A tyrosine, with its broad ring and polar tip, sits in a loop among the strands of the target, an aspartyl protease family protein from a Caldilineaceae bacterium. A 66-residue minibinder was varied against this protein. All structures and binding outcomes described here came from computation, and none from experiment.

Target sequence: MRSSSFQYSHTIYPPAPIAKFIVRGPQAEETLNGLLDSGSDATMIPLSILVQIGARFQSTDRIRTVGGGIQDVALYLVAIQIAGHNLYGIEAVATEYEDEIIIGRDVLNHLITILDGINSMTEIS

Starting binder: MEKELKEFLKKVLKEAKKRKPKYGRGVVVVTKKNGKYFADFYDAPNTKKPIVPDGQIMIDLEEELQ

Folding the sequences together gives this model.
């Protein structure tokens, strides 16, 4: 089966593993570059994009922040297409930050991902 | 299957018959949050089999409406 390759982003320091993906609402979609982050439970997408694609608000949930606090977050239902995979029922966390696009374990657990830091390349299959 | 879910799914399938998916394939994701059922309809690219998280209901309209 074929894989998709992506270069690390050098607009982030240190350079970071980024993958191109499509986030889909019911009738609209957007192509994004997201940070591959196995340390994140959830995929995070800017609220402005979730609204733009017409994603439906599902619920609030509580997440634990790095500082140990608890934060209420809004979850929006999306579909995600990444490296030829079509994932549905992803409850993306809406973020207030326009540059915070995170691909978390809710997506990554359906993929084989290789982070090759020596060559600054990601492979997804 | 609980009675409320069965009645919700009947309404979802009636609505799905009205839709014409862009890629010839549609997927409906059914979720339950705060005691309510929701259905989200998607056009699905006809490339790989749809994947949903464990515990969610996904309806592949190509399989259900044919």
């Amino acid at each position: 089966m074929r894989s998709s390759s992506f270069q690390y982003s050098h607009t982030i320091y240190p350079p970071a593993p980024i993958a191109k993906f499509i986030v889909r609402g019911p009738q609209a979609e957007e192509t994004l570059n997201g940070l591959l982050d196995s340390g994140s439970d959830a995929t995070m997408i800017p609220l402005s994009i979730l609204v733009q694609i017409g994603a439906r608000f599902q619920s609030t949930d509580r997440i634990r922040t790095v500082g140990g606090g608890i934060q209420d977050v809004a979850l929006y239902l999306v579909a995600i297409q990444i490296a030829g995979h079509n994932l549905y029922g992803i409850e993306a966390v809406a973020t207030e930050y326009e540059d915070e696009i995170i691909i978390g374990r809710d997506v990554l657990n359906h993929l084989i991902t290789i982070l090759d830091g020596i060559n600054s390349m990601t492979e997804i299959s | 299957m609980e009675k409320e879910l069965k009645e919700f799914l009947k309404k979802v399938l009636k609505e799905a018959k009205k839709r014409k998916p862009k890629y010839g394939r549609g997927v409906v994701v059914v979720t339950k949050k705060n005691g309510k059922y929701f259905a989200d309809f998607y056009d699905a690219p006809n490339t790989k089999k749809p994947i949903v998280p464990d515990g969610q209901i996904m309806i592949d309209l190509e399989e259900e409406l044919q």

That tyrosine is the target's Tyr88. The starting design, which served as the first running best, could not be placed on the target with confidence.

## Variant 1: positions 41 and 51

Leucine in place of the binder's Phe41, in strand 2, and proline in place of Ile51, in a loop, gave a poorer predicted binder. Neither design docked reliably, so contacts could not explain the difference.

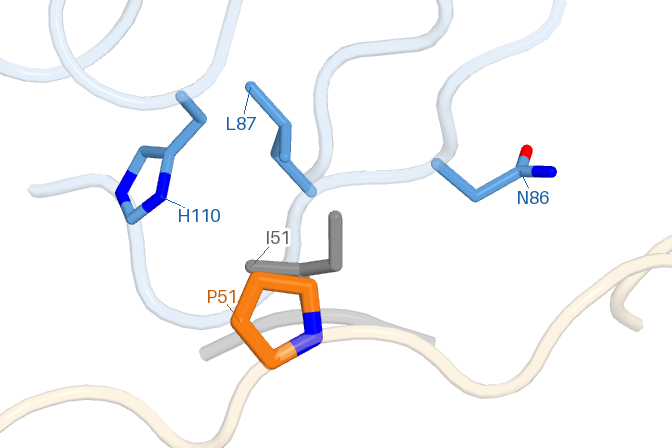
Proline (new, orange) in place of Ile51 (old, gray), with target Asn86, Leu87 and His110 (blue). These views use one predicted model apiece and draw its polar contacts as dashes; only those that persist from model to model count as bonds in the text.

## Variant 2: positions 42 and 49

With isoleucine in place of Tyr42 in strand 2 and aspartate in place of the loop residue Lys49, the design ranked lower. Its placement was again too uncertain to interpret.

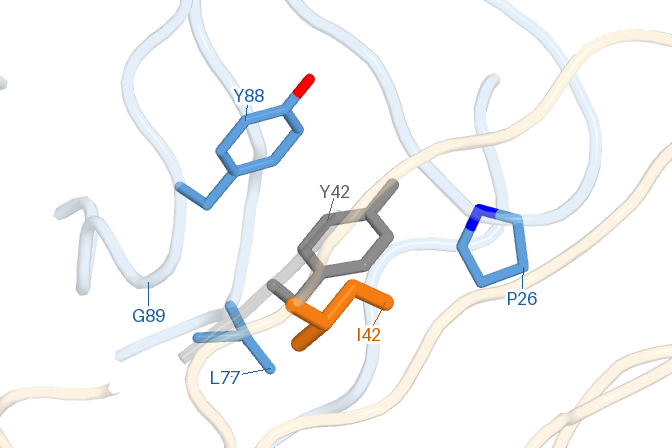
Isoleucine in place of Tyr42, the old binder overlaid on the new pose, with target Pro26, Leu77, Tyr88 and Gly89.

## Variant 3: positions 40 and 44

Asparagine in place of Asp40 and glutamine in place of Ala44, both in strand 2, weakened predicted binding. No dependable interface emerged to show why.

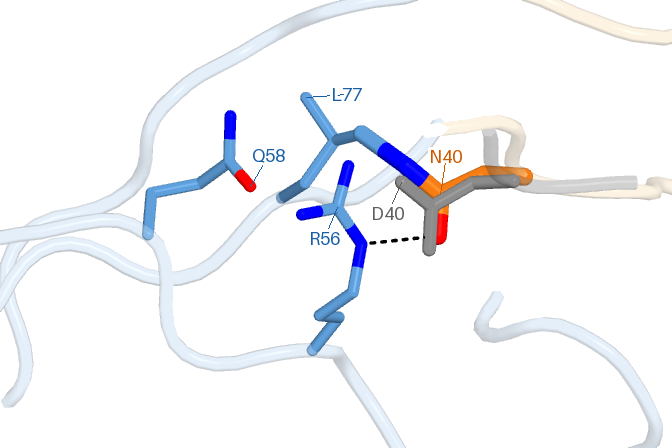
Asparagine in place of Asp40, with target Arg56, Gln58 and Leu77.

## Variant 4: positions 56 and 58

Alanine in place of the binder's Gln56 and phenylalanine in place of its Met58 gave a better predicted binder. A defined pose appeared, in which Phe58, on strand 3, rested against target Tyr88, while Ala56, in a loop, made no lasting contact. Ring-against-ring packing may have anchored the binder, although neither replacement was tried alone. Both entered the running best.

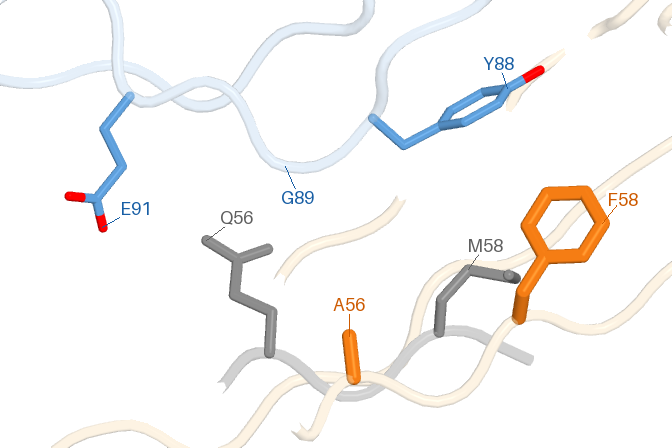
Alanine and phenylalanine in place of Gln56 and Met58, with target Tyr88, Gly89 and Glu91.

## Variant 5: positions 40 and 51

The variant with tyrosine in place of Asp40 and leucine in place of Ile51 ranked far lower and lost its defined pose. Asp40 had formed a salt bridge with target Arg56 and touched Leu77. Ile51 had lain against target Leu87 and His110, its backbone hydrogen-bonded to those of Asn86 and Tyr88. The lost charge or the altered branching could have been responsible.

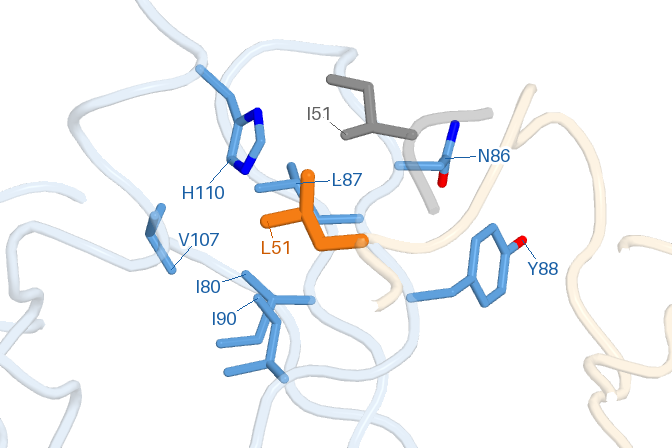
Leucine in place of Ile51, overlaid on the earlier pose, with target residues including Asn86, Leu87, Tyr88 and His110.

## Variant 6: position 29

Alanine in place of the binder's Val29 was predicted to bind much more weakly. This strand 1 valine had pressed against target Tyr88, and without it the docking became uncertain. A lone methyl group was probably too short to support the ring.

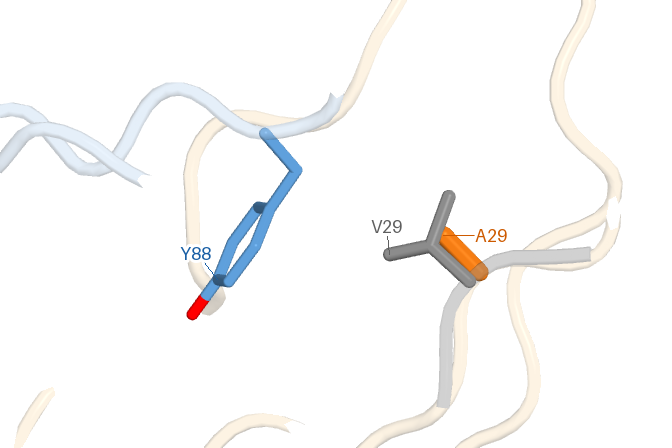
Alanine in place of Val29, overlaid on the earlier pose, with target Tyr88.

## Variant 7: position 42

Isoleucine in place of Tyr42, this time alone, gave a much poorer predicted binder. The tyrosine had covered target Arg24, Gly25, Ala79 and Tyr88, whereas the variant had no reliable pose. A compact, branched side chain presumably could not span the same surface as a flat ring.

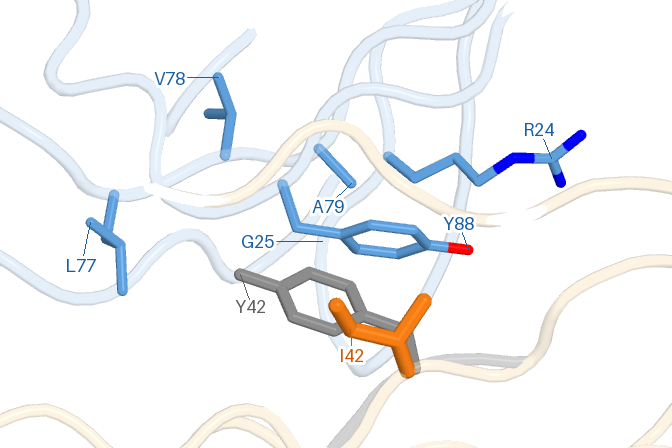
Isoleucine in place of Tyr42, overlaid on the earlier pose, with target residues including Arg24, Gly25, Ala79 and Tyr88.

## Variant 8: position 29

With serine in place of the binder's Val29, the design ranked far lower. As with alanine, the pose that had held valine against target Tyr88 became uncertain, suggesting that a small polar group was no substitute for nonpolar bulk.

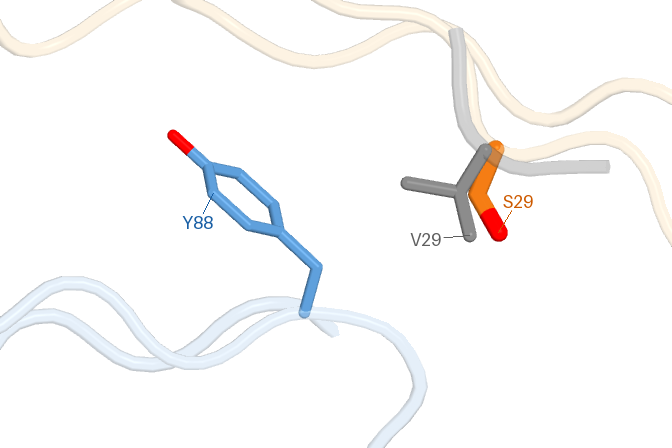
Serine in place of Val29, with target Tyr88.

## Variant 9: positions 40 and 43

Asparagine in place of Asp40 and arginine in place of Asp43 greatly weakened predicted binding and left no settled pose. Asparagine lacked the charge that had paired with target Arg56. Arginine added a positive charge to strand 2 where Asp43 had grazed target Arg24. Either could have made this arginine-bearing surface less welcoming.

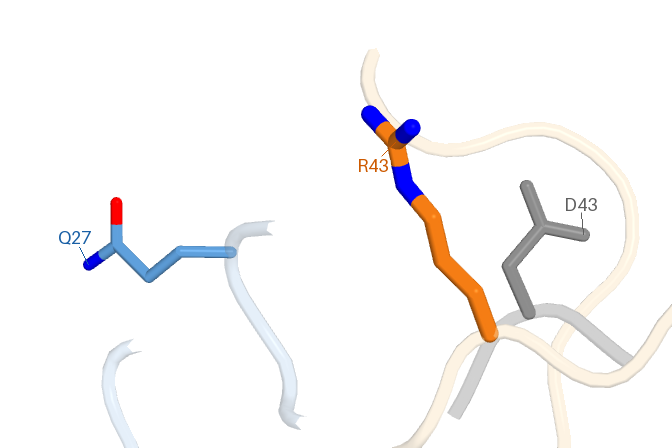
Arginine in place of Asp43, with target Gln27.

## Variant 10: position 53

Alanine in place of the loop residue Pro53 gave a much better predicted binder. Proline had leaned on target Tyr88 and Gly89. Alanine kept the Gly89 contact and formed a backbone hydrogen bond with Tyr88, plausibly because it has the amide hydrogen that proline lacks. Elsewhere, the binder's Thr31 gained hydrogen bonds to target Arg56 and Gln58 and a contact with Leu77, while Tyr42 left Tyr88. Ala53 was carried forward.

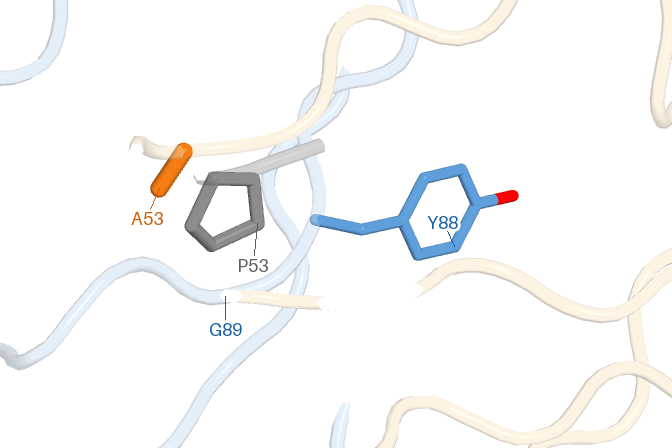
Alanine in place of Pro53, with target Tyr88 and Gly89.

## Variant 11: positions 29 and 53

Combining alanine in place of the binder's Val29 with valine in place of Ala53 lowered the rank sharply. Ala29 no longer reached target Tyr88. Val53 touched that residue but lost the backbone bond to it and the Gly89 contact, and binder Thr31 released target Gln58. Valine may have crowded the loop, although Ala29 had already been costly alone.

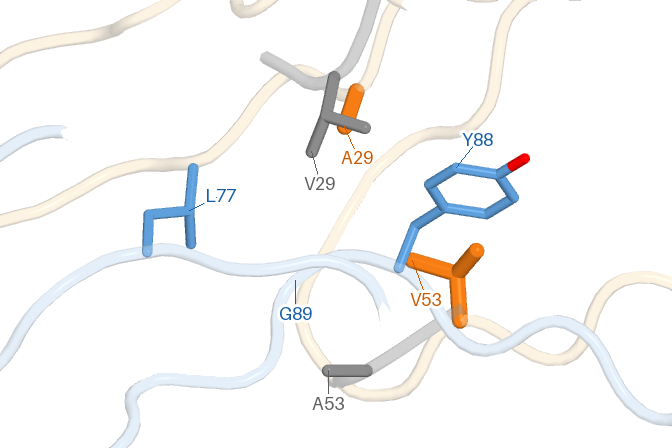
Valine in place of Ala53 and alanine in place of Val29, with target Leu77, Tyr88 and Gly89.

## Variant 12: positions 51 and 52

A design with valine in place of Ile51 and tryptophan in place of Val52 was predicted to bind far more weakly. Val51 kept the backbone bonds but lost isoleucine's contact with target His85. Trp52 lay against target Tyr88, which Val52 had only brushed. Binder Thr47 gained a hydrogen bond to target Asn86, but the links from Thr31 to target Gln58 and from Lys33 to target Glu91 broke, perhaps because the binder had shifted.

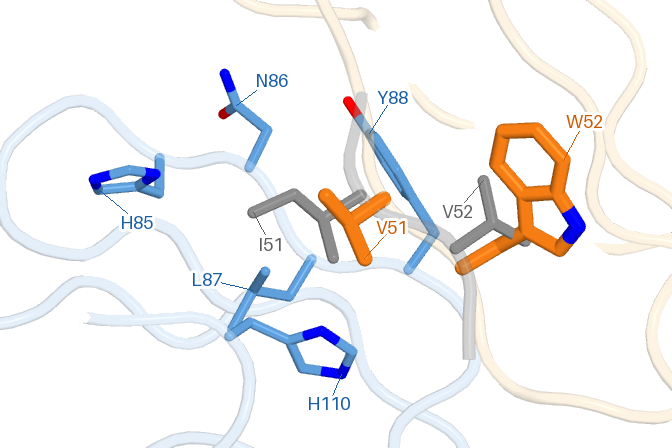
Valine and tryptophan in place of Ile51 and Val52, with target His85, Asn86, Leu87, Tyr88 and His110.

## Variant 13: positions 33 and 42

Isoleucine in place of Lys33, in strand 1, and phenylalanine in place of Tyr42 made a poorer predicted binder. Ile33 touched target Arg56 and Gln58 but could not keep lysine's salt bridge with Glu91. Phe42 retained the tyrosine's contacts and added target Leu77, Val78 and Tyr88. Meanwhile, binder Val29 left Tyr88 and Thr31 lost its bond to target Arg56. The extra packing apparently did not repay these losses.

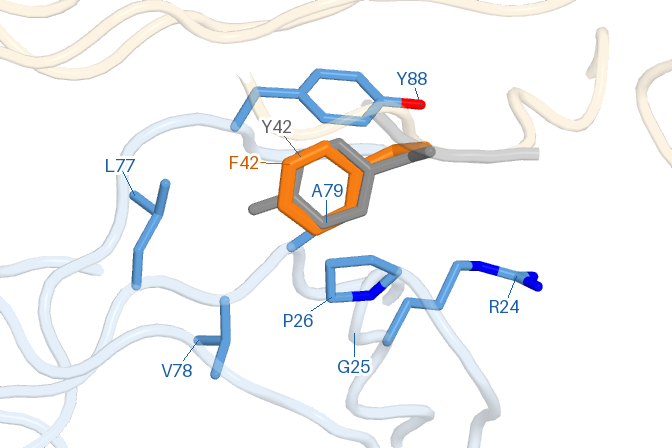
Phenylalanine in place of Tyr42, with target residues including Arg24, Gly25, Leu77, Val78, Ala79 and Tyr88.

## Variant 14: positions 38 and 51

With tyrosine in place of Phe38, in strand 2, and proline in place of Ile51, the design ranked far lower. Either ring at position 38 lay against target Arg56. Pro51, however, touched only target Tyr88, giving up both backbone bonds and the contacts with His85, Leu87 and His110. Proline's missing amide hydrogen and constrained backbone made it the likelier cause.

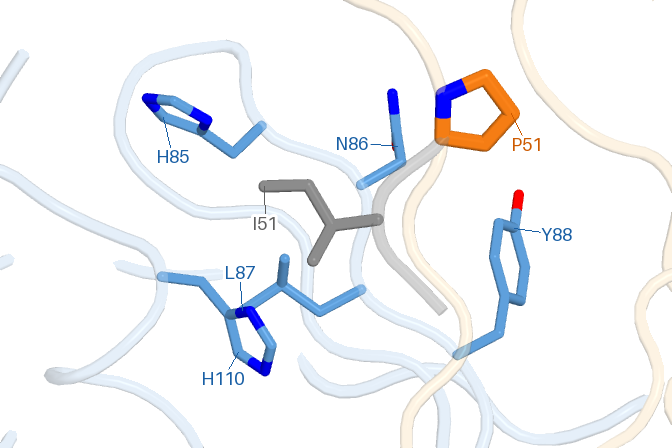
Proline in place of Ile51, with target His85, Asn86, Leu87, Tyr88 and His110.

## Variant 15: positions 38 and 43

Tyrosine in place of Phe38, paired with serine in place of Asp43, was predicted to bind more tightly. Tyr38 stayed against target Arg56, and Ser43 grazed target Arg24, where aspartate had by then made no stable contact. New hydrogen bonds joined the binder's Lys22 to the backbone of target Gln27, and its Tyr23 to target Arg24 and Glu29. These may have supplied the gain, though neither replacement could be credited separately. Both joined the running best.

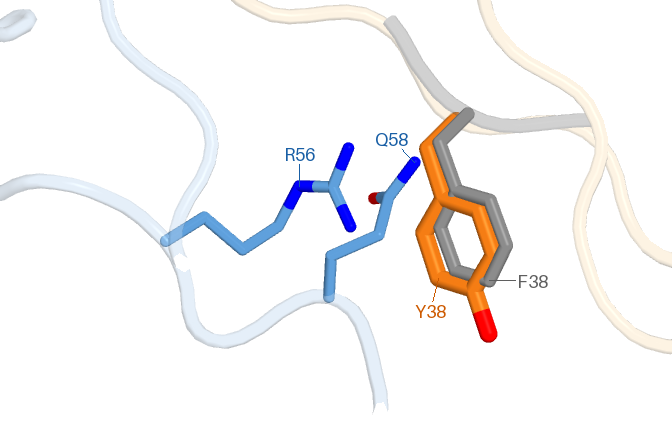
Tyrosine in place of Phe38, with target Arg56 and Gln58.

## Variant 16: positions 38 and 58

Phenylalanine in place of Tyr38 and isoleucine in place of the binder's Phe58 gave a much poorer predicted binder. The two positions still met target Arg56 and Tyr88, respectively, so the contacts did not account for the drop. Isoleucine may simply have fitted the tyrosine ring less well than phenylalanine.

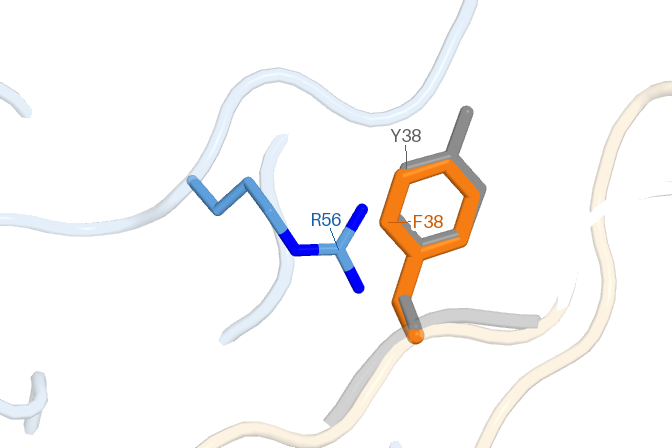
Phenylalanine in place of Tyr38, with target Arg56.

## Variant 17: position 40

Glycine in place of Asp40 ranked far lower and could not be docked with confidence. It removed both the salt bridge to target Arg56 and the contact with Leu77, and may also have loosened the strand. Every replacement tried here had removed the negative charge, consistent with a need for it.

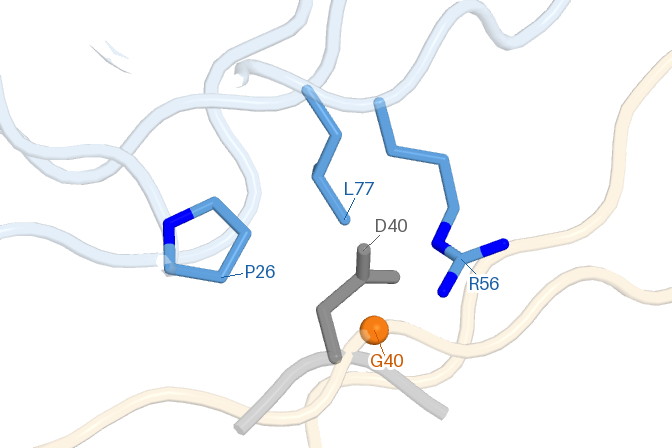
Glycine in place of Asp40, with target Pro26, Arg56 and Leu77.

## Variant 18: positions 33 and 38

Arginine in place of Lys33 and phenylalanine in place of Tyr38 left the rank essentially unchanged, and the running best was retained. Arg33 kept the salt bridge with target Glu91 and the Ser59 contact, though not the one with Gln58. Phe38 still lay against target Arg56. Unless the two effects cancelled, the hydroxyl at position 38 mattered little, which pointed to Ile58 as the problem in variant 16 and Ser43 as the help in variant 15.

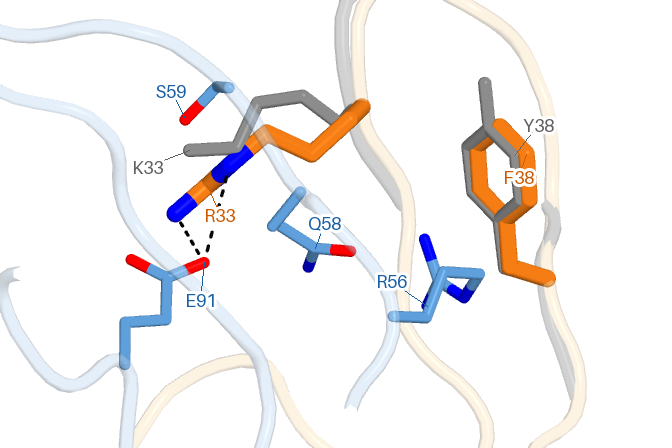
Arginine and phenylalanine in place of Lys33 and Tyr38, with target Arg56, Gln58, Ser59 and Glu91.

## What the target wants from a binder

The best design overall was variant 15, which carried Tyr38, Ser43, Ala53, Ala56 and Phe58. It ranked far higher than the start and had a confidently predicted interface.

Final binder: MEKELKEFLKKVLKEAKKRKPKYGRGVVVVTKKNGKYYADFYSAPNTKKPIVADGAIFIDLEEELQ

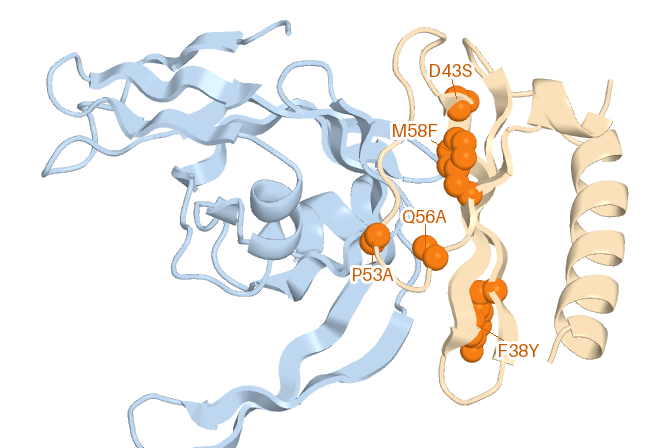
The final complex, with the target pale blue, the binder pale orange and side chains that differ from the start as orange spheres.

The predictions favored surrounding target Tyr88 with the binder's nonpolar Val27, Val29, Pro50 and Phe58. They also favored a loop that paired with the target's backbone, with isoleucine at position 51 reaching His85, Leu87 and His110, and a small, non-proline residue at 53.

Around this core, the preferred binder offered a negative charge at 40 and an aromatic ring at 38 for target Arg56, a positive charge at 33 for Glu91, and a ring at 42 across Arg24, Gly25 and Ala79. Its Lys22, Tyr23 and Thr31 added hydrogen bonds.

The clearest things to avoid were shrinking Val29, stripping the side chain from Asp40, putting isoleucine at 42 and keeping proline at 53. On the evidence of paired replacements only, the predictions also disfavored proline at 51, tryptophan at 52, and isoleucine at 33 or 58.